# Fitting a minibinder to an arginine-rich site on a PilT domain protein

How do you grip a surface that is both charged and greasy? This site on the target, a PilT domain protein, sets arginines beside proline, alanine, isoleucine and valine. Arginine poses the problem in miniature: its positive tip attracts acids and water, while its hydrocarbon stem can lie against nonpolar groups.

Target sequence: MMRVLLDSHVYIWRVSKDRRMPARIRKSIDEAEQVYVSTATIWELSIKAARGKLEPRAAQALDELEAQPFIVLPVQLKHAKAVRDMPDLHRDPFDRLLVAQARTESLRFLTVDSELSEYLAETTEA

Starting design, a helical minibinder of 73 residues: SEEEYLRQMEATIYSEASEVYDTVMGLGPSKEEAFEDMQVYFDEALEDAKDSPEKVKVTKEAKEQLKSEVFNN

Structure prediction before any mutation:
């Protein structure tokens, strides 16, 4: 039973039905029991939309979020605090927060960013 | 022109597919496994082009170009 948290790019590809999403990532989403999207992702995308920098289909998806089959994961105090314990490997505050949420909530983080994937592999305890 | 459009379409598909292939390779599979993922990408591109034999042809040519680059280069 797989519970997954979507990277912001993966979220955009999914809601835009973009064929650039790797098939193995799409399969992981399709097979997951629960698929989460963070309010941090929604915040990041809202900033881009306000600046006219968000692809139109992704912008429409923000308007229709409640109709989507995703569980919204709010940013909580424990998530924000967990960021302080992360190494300074990634400068994007949204990506750092998503990783912290995935670890705190024991969610599989679906990302195509190899640096984020390597970080999670290095810090995952057996 | 139609010829110029088809040439641009082929280049666009190849460039896009190359980026997807590189993305999949970053996830850790072998190049053989990564190219298997690319079958899904090209099946969708072919479906989008299905009503135009000329678009189907340039889409297949882009696929063969990527395959050659991955396995023969």
């Amino acid at each position: 039973m797989m519970r997954v948290l979507l990277d912001s790019h993966v979220y955009i590809w999914r809601v835009s039905k973009d064929r650039r999403m790797p098939a193995r990532i799409r399969k992981s989403i399709d097979e997951a029991e629960q698929v989460y999207v963070s309010t941090a992702t929604i915040w990041e995308l809202s900033i881009k939309a306000a600046r006219g920098k968000l692809e139109p289909r992704a912008a429409q998806a923000l308007d229709e979020l409640e109709a989507q089959p995703f569980i919204v994961l709010p940013v909580q105090l424990k998530h924000a605090k967990a960021v302080r314990d992360m190494p300074d490997l990634h400068r994007d505050p949204f990506d750092r927060l998503l990783v912290a949420q995935a670890r705190t909530e024991s969610l599989r983080f679906l990302t195509v960013d190899s640096e984020l994937s390597e970080y999670l592999a290095e810090t995952t305890e057996a | 022109s139609e010829e110029e459009y088809l040439r641009q379409m082929e280049a666009t598909i190849y460039s896009e597919a190359s980026e997807v292939y590189d993305t999949v390779m970053g996830l850790g599979p072998s190049k053989e496994e990564a190219f298997e993922d690319m079958q899904v990408y090209f099946d969708e591109a072919l479906e989008d082009a299905k009503d135009s034999p000329e678009k189907v042809k340039v889409t297949k040519e882009a696929k063969e170009q990527l395959k050659s680059e991955v396995f023969n280069n």

Every structure and binding outcome here is a computer prediction, with nothing measured at the bench. All mutations are in the binder, and each step is made from and compared with the reference, the best design so far.

## Met9→Tyr

True or false: Met9→Tyr favors binding over the starting design? True, the prediction says, and Tyr9 joins the reference.

Neither side chain at this first-helix position keeps contact with the target. Elsewhere, binder Glu19 gains a salt bridge to target Arg20, and binder Thr23 meets target Pro22. Binder Val24 also replaces Leu27 against target Arg24. The benefit is presumably indirect, perhaps a shift in how the helix sits.

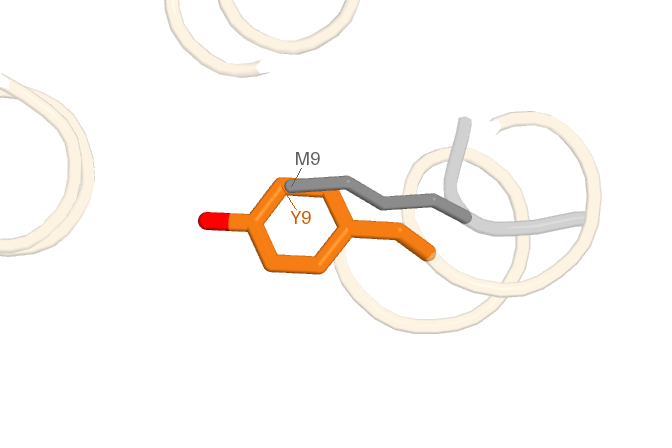
Met9→Tyr, with the old side chain gray and the new one orange; target residues, blue in close-ups, are too distant to appear here. The close-ups each come from a single predicted structure, whose polar contacts are dashed; the text goes by what most predictions agree on, which may be fewer bonds.

## Asp37→Asn + Tyr41→Asn

With these two asparagines, is binding tightened or loosened? Greatly loosened in the prediction, which finds no reliable placement for the binder.

In the reference's second helix, Asp37 forms a salt bridge with target Arg24 and hydrogen bonds to the backbone of target Ala23 and Arg24. Binder Tyr41 leans on target Arg19. The mutations remove a charge and a ring together, so either loss could be responsible.

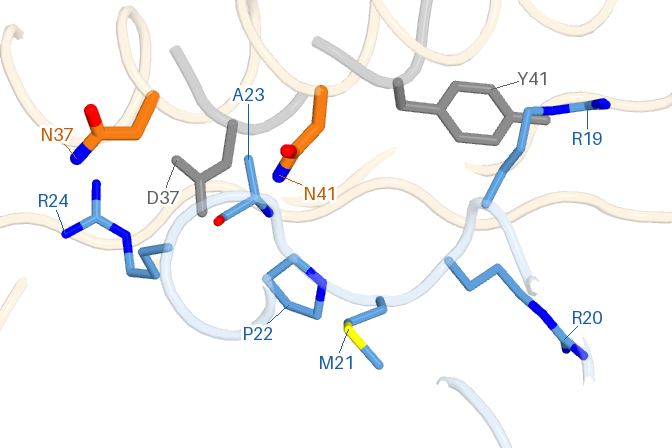
Asp37→Asn + Tyr41→Asn laid onto the reference pose, beside target Arg19, Ala23 and Arg24.

## Leu27→Asp + Glu44→Asp

Is this double aspartate variant predicted to bind more strongly? No, far more weakly, and its position on the target becomes uncertain.

Binder Leu27 rests against target Val112, a nonpolar neighbor that cannot repay aspartate for shedding water. Binder Glu44 lies along target Arg19 and pairs with target Arg26, which a shorter acid may struggle to reach.

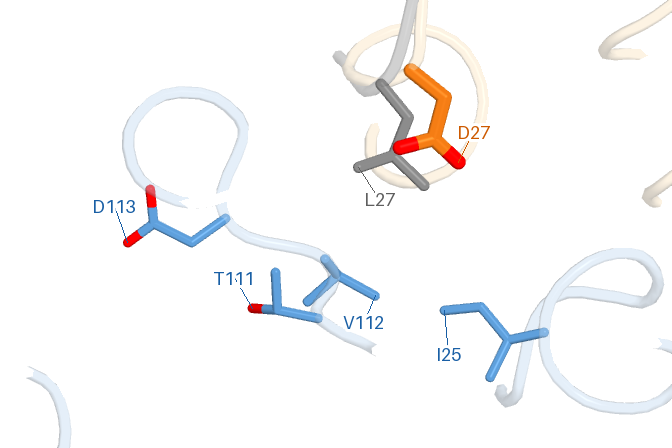
Leu27→Asp near target Ile25, Thr111, Val112 and Asp113.

## Asp22→Glu

What verdict would you give Asp22→Glu? Strongly unfavorable; computed binding drops sharply, with no trustworthy bound arrangement.

Asp22, in the binder's first helix, has no lasting target contact, and glutamate keeps its charge while adding only a methylene group. The contacts do not explain this result.

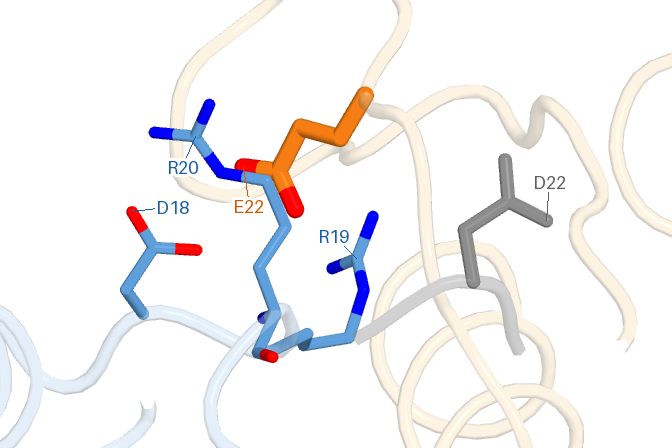
Asp22→Glu laid onto the reference pose, with target Asp18, Arg19 and Arg20.

## Thr23→Asn + Val24→Leu + Val40→Arg + Glu44→Asp

True or false: these four mutations favor binding? False; they are predicted to disfavor it heavily, leaving the fit unresolved.

In the reference, binder Thr23 touches target Pro22 and Val112, binder Val24 touches target Pro22 and Arg24, and binder Val40 meets target Ala23. Bulkier or more polar replacements may disrupt this close fit, while shortening binder Glu44 may cost its bridge to target Arg26. No single culprit can be named.

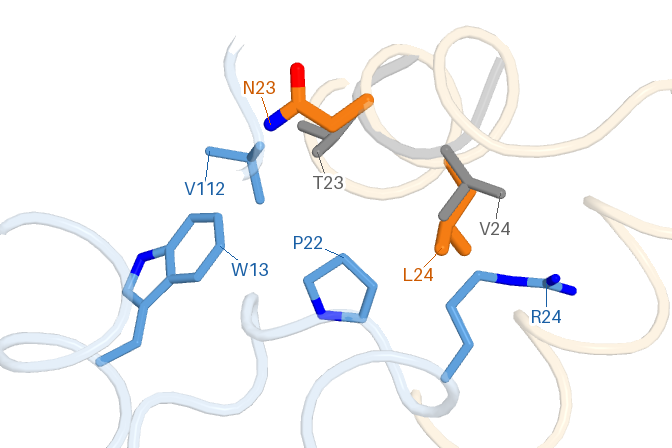
Thr23→Asn + Val24→Leu laid onto the reference pose, near target Trp13, Pro22, Arg24 and Val112.

## Tyr41→Trp

Does Tyr41→Trp tighten or loosen binding? It loosens it, by the look of the prediction.

Like tyrosine, tryptophan lies against target Arg19, and it adds a hydrogen bond to that residue's backbone. However, binder Ala45 loses touch with the same arginine, and binder Glu33 loses its backbone hydrogen bond to target Arg24. The larger ring may displace the second helix, so look beyond a mutation's own contacts.

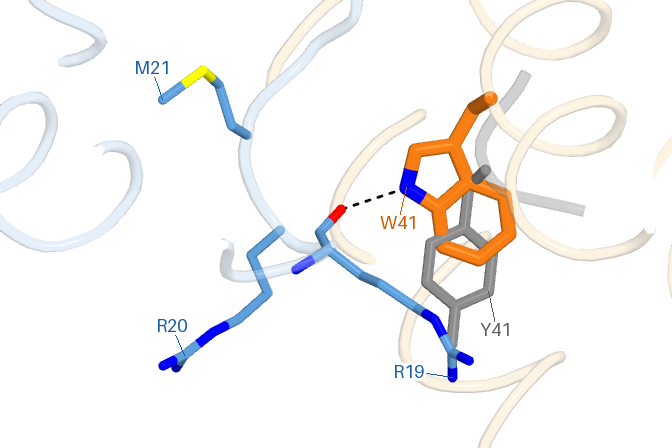
Tyr41→Trp beside target Arg19, Arg20 and Met21.

## Asp37→Lys + Glu44→Ile

Should we expect stronger binding with lysine and isoleucine here? No, modelled binding is much weaker, and no convincing complex emerges.

Lysine puts a positive charge where binder Asp37 pairs with target Arg24, and it cannot accept hydrogen bonds as aspartate does. Isoleucine cannot reproduce the bridge from binder Glu44 to target Arg26. Both plausibly spoil the charge match.

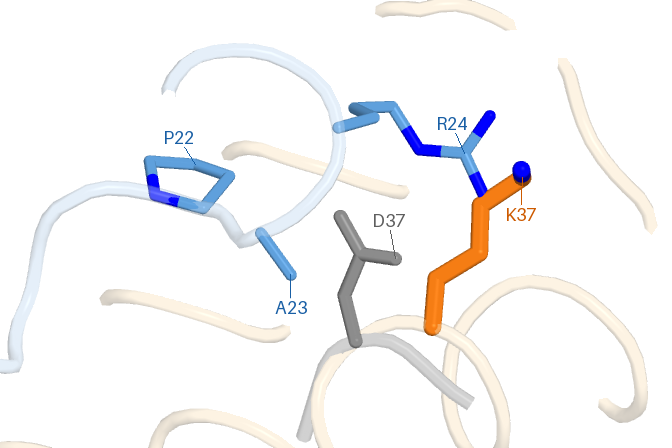
Asp37→Lys laid onto the reference pose, facing target Pro22, Ala23 and Arg24.

## Leu27→Met + Val40→Ala

How would you judge this pair? Favorable; predicted binding rises, and both mutations join Tyr9 in the reference.

Where binder Leu27 reaches only target Val112, Met27 also reaches target Arg24 and Ile25. Its longer, flexible chain seems to follow this uneven surface better. Meanwhile, binder Ala40 only grazes target Ala23, which valine contacts more fully, and binder Thr23 parts from target Pro22. Methionine is the tempting explanation, but it is not tested alone.

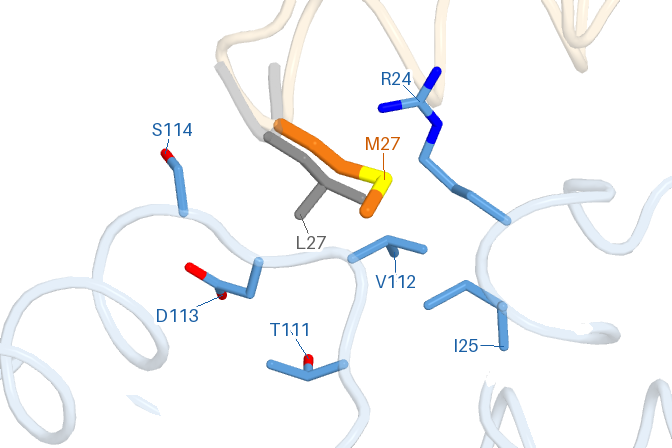
Leu27→Met among target Arg24, Ile25 and Val112.

## Glu19→Asp + Glu44→Met

True or false: replacing these glutamates favors binding? False; computed binding falls far below the reference.

Binder Glu19 lies along target Arg20 and pairs with its charge, whereas Asp19 keeps no target contact, apparently lacking the reach. Binder Met44 still touches target Arg19 but cannot form the salt bridge to target Arg26. The losses spread, with binder Met27 leaving target Val112.

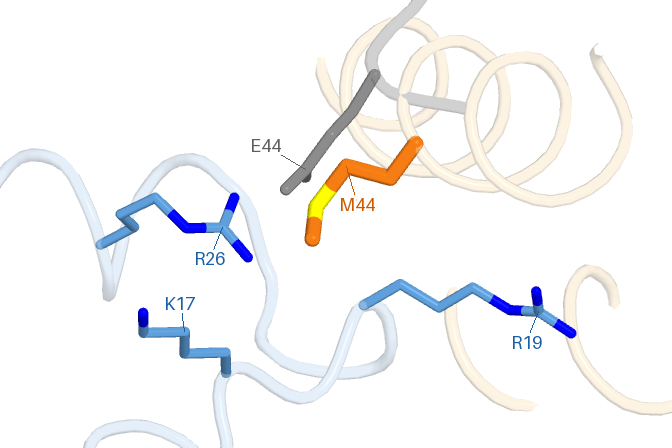
Glu44→Met with target Lys17, Arg19 and Arg26.

## Pro29→Tyr + Glu54→Ala + Val58→Ile + Lys63→Phe

With these four mutations, is binding tightened or loosened? Tightened, according to the prediction, and all four enter the reference.

In the binder's loop, Tyr29 takes over proline's contact with target Arg24, offering an aromatic face of the kind that suits arginine. Binder Glu36 gains a salt bridge to that arginine as Met27 withdraws from it, and binder Thr23 regains target Pro22. The other mutations lie in the third helix without persistent target contacts. They may act indirectly, so the credit belongs to the set.

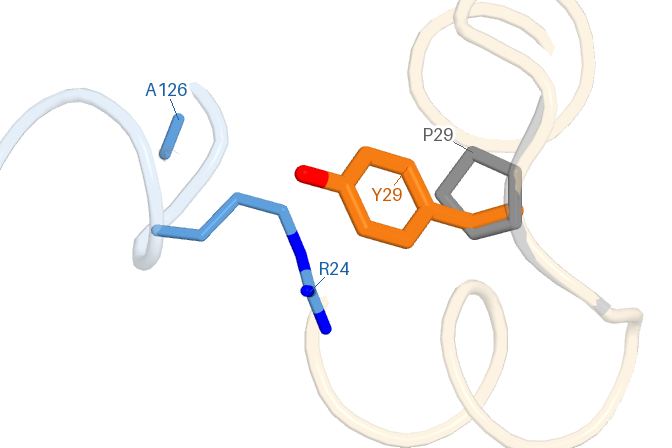
Pro29→Tyr near target Arg24 and Ala126.

## Val20→Asp + Tyr29→Glu

Is the variant with these added acids predicted to bind more strongly? No, much more weakly, and it cannot be placed with any certainty.

Binder Val20 rests against target Arg20, and binder Tyr29 against target Arg24. Acids might seem natural partners, but these positions probably serve the arginines by supplying nonpolar surface, which carboxylates do poorly.

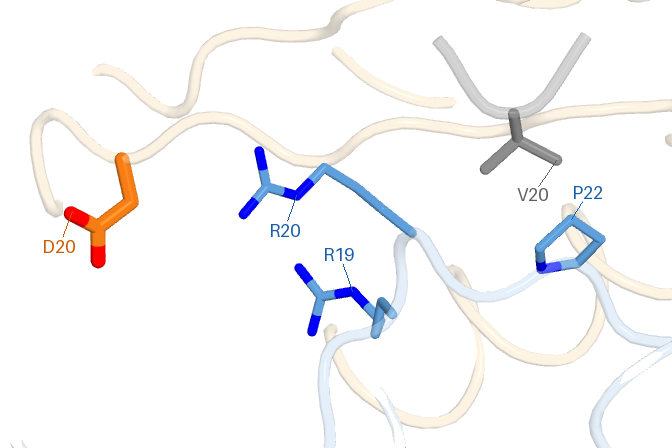
Val20→Asp laid onto the reference pose, beside target Arg19, Arg20 and Pro22.

## Met27→Leu + Glu44→Ala

What is your verdict on leucine and alanine here? Unfavorable; modelled binding goes down.

Binder Leu27 keeps target Val112 but loses methionine's contact with target Ile25. Binder Ala44 merely brushes target Arg19, against which glutamate lies, and binder Asp37 loses its hydrogen bond to the backbone of target Ala23. Either mutation could contribute.

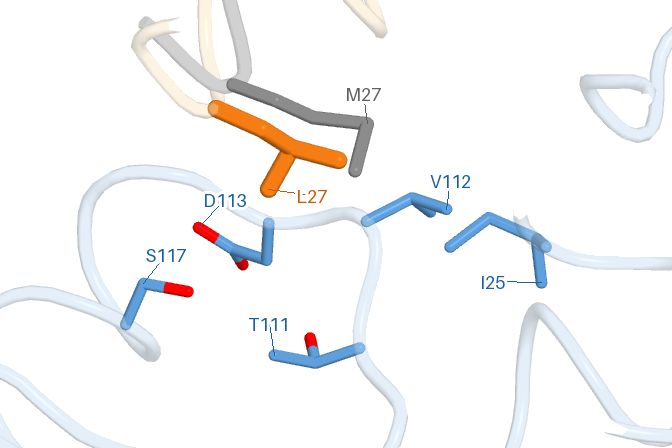
Met27→Leu near target Ile25, Thr111 and Val112.

## Glu44→Thr

True or false: Glu44→Thr favors binding? False; predicted binding is about the same, and the reference keeps Glu44.

In this reference, binder Glu44 touches target Arg19 without a steady bridge to target Arg26, and threonine preserves that touch. The charge therefore seems dispensable here. That casts suspicion on the mutations that accompany changes at this position in earlier steps, though it proves nothing about them.

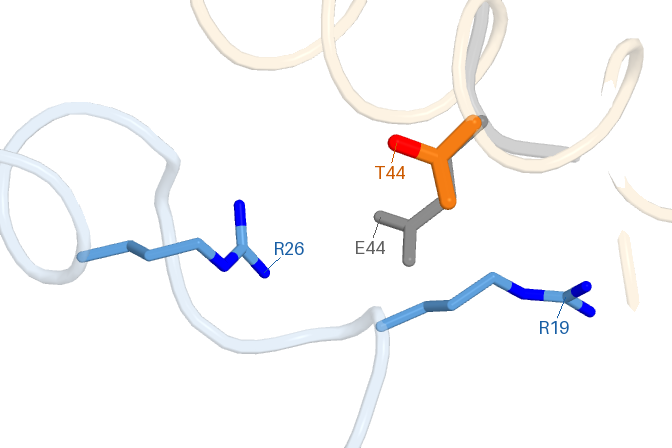
Glu44→Thr with target Arg19 and Arg26.

## Gly26→Thr + Met27→Gln

Does this pair tighten or loosen binding? It loosens it greatly, as modelled.

Binder Thr26 settles against target Ser114, which glycine hardly reaches. Binder Gln27 retains target Ile25 and adds a hydrogen bond to the backbone of target Thr111. Yet binder positions 23 and 27 both lose target Val112, suggesting that the new polar contacts do not make up for lost nonpolar cover.

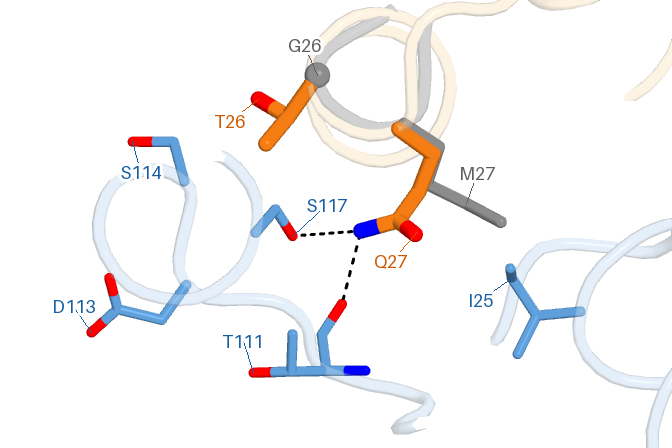
Gly26→Thr + Met27→Gln, with the old binder laid onto the new pose, near target Ile25, Thr111 and Ser114.

## Glu33→Tyr

Is the Glu33→Tyr variant predicted to bind more strongly? No, it appears to bind more weakly.

This second-helix position keeps its backbone hydrogen bond to target Arg24, and the ring adds contact with that residue. The contacts alone do not account for the decline, although removing a negative charge near an arginine may matter.

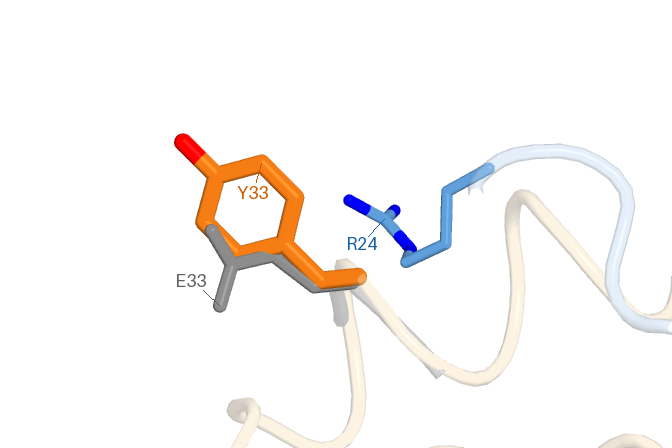
Glu33→Tyr beside target Arg24.

## Glu16→Arg + Tyr29→Leu + Glu36→Leu + Ala45→Gly

What verdict would you give this combination? Very unfavorable; computed binding falls steeply.

Binder Glu16 pairs with target Arg19, whereas Arg16 brings a like charge close to target Arg20. Binder Leu29 still touches target Arg24, but Leu36 gives up the salt bridge to it. Binder Gly45, like alanine, scarcely meets target Arg19, and it may weaken its helix. Binder Asp48 loses its bridge to that arginine, although Glu44 gains one. A poorer charge match is the likely, but not isolated, cause.

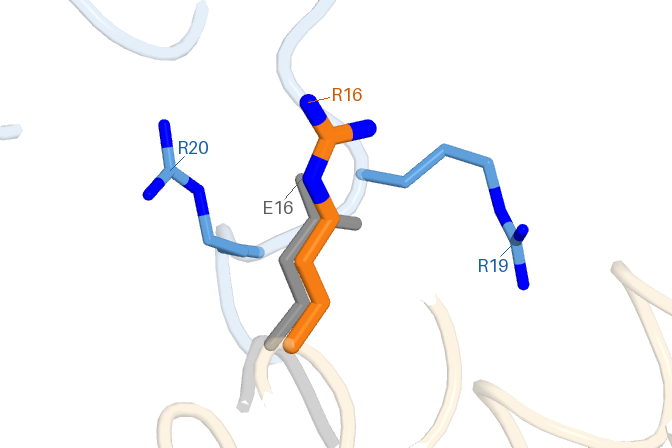
Glu16→Arg facing target Arg19 and Arg20.

## What the target asks of a binder

The best design carries Met9→Tyr + Leu27→Met + Pro29→Tyr + Val40→Ala + Glu54→Ala + Val58→Ile + Lys63→Phe. It is predicted to bind far better than the start, with a confidently modelled interface.

Final sequence: SEEEYLRQYEATIYSEASEVYDTVMGMGYSKEEAFEDMQAYFDEALEDAKDSPAKVKITKEAFEQLKSEVFNN

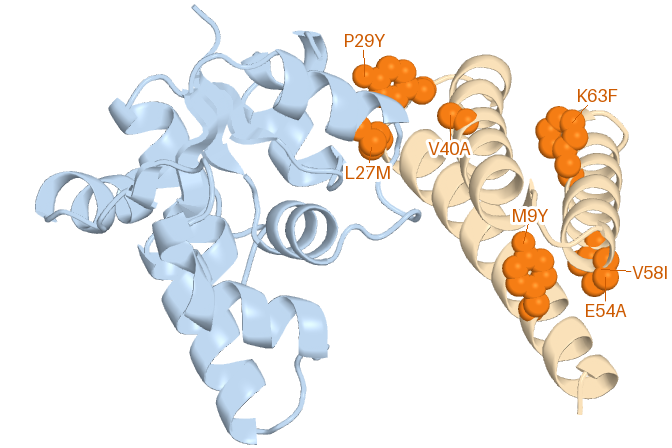
The final complex, with the target pale blue, the binder pale orange and side chains that differ from the start as orange spheres.

The predictions favor acids placed within reach of the target's arginines: binder Glu16 and Asp48 for target Arg19, binder Glu19 for target Arg20, and binder Glu36 and Asp37 for target Arg24. Asp37 also holds the target's backbone. Binder position 33 prefers glutamate to tyrosine, while position 44 accepts threonine about as well as glutamate.

Among those charges, they favor well-fitted uncharged side chains. The binder's compact Val20, Thr23 and Val24 cover target Arg20, Pro22 and Val112, and its flexible Met27 spans target Ile25 and Val112. Its Tyr29 and Tyr41 lie against target Arg24 and Arg19, respectively.

The predictions argue against positive charges at binder positions 16 and 37, acids at 20, 27 and 29, and shortening Glu19, although these warnings come from combined mutations. Tryptophan at 41 is disfavored on its own. Finally, check positions without direct contacts too, since predicted binding favors tyrosine over methionine at 9 and strongly favors aspartate over glutamate at 22.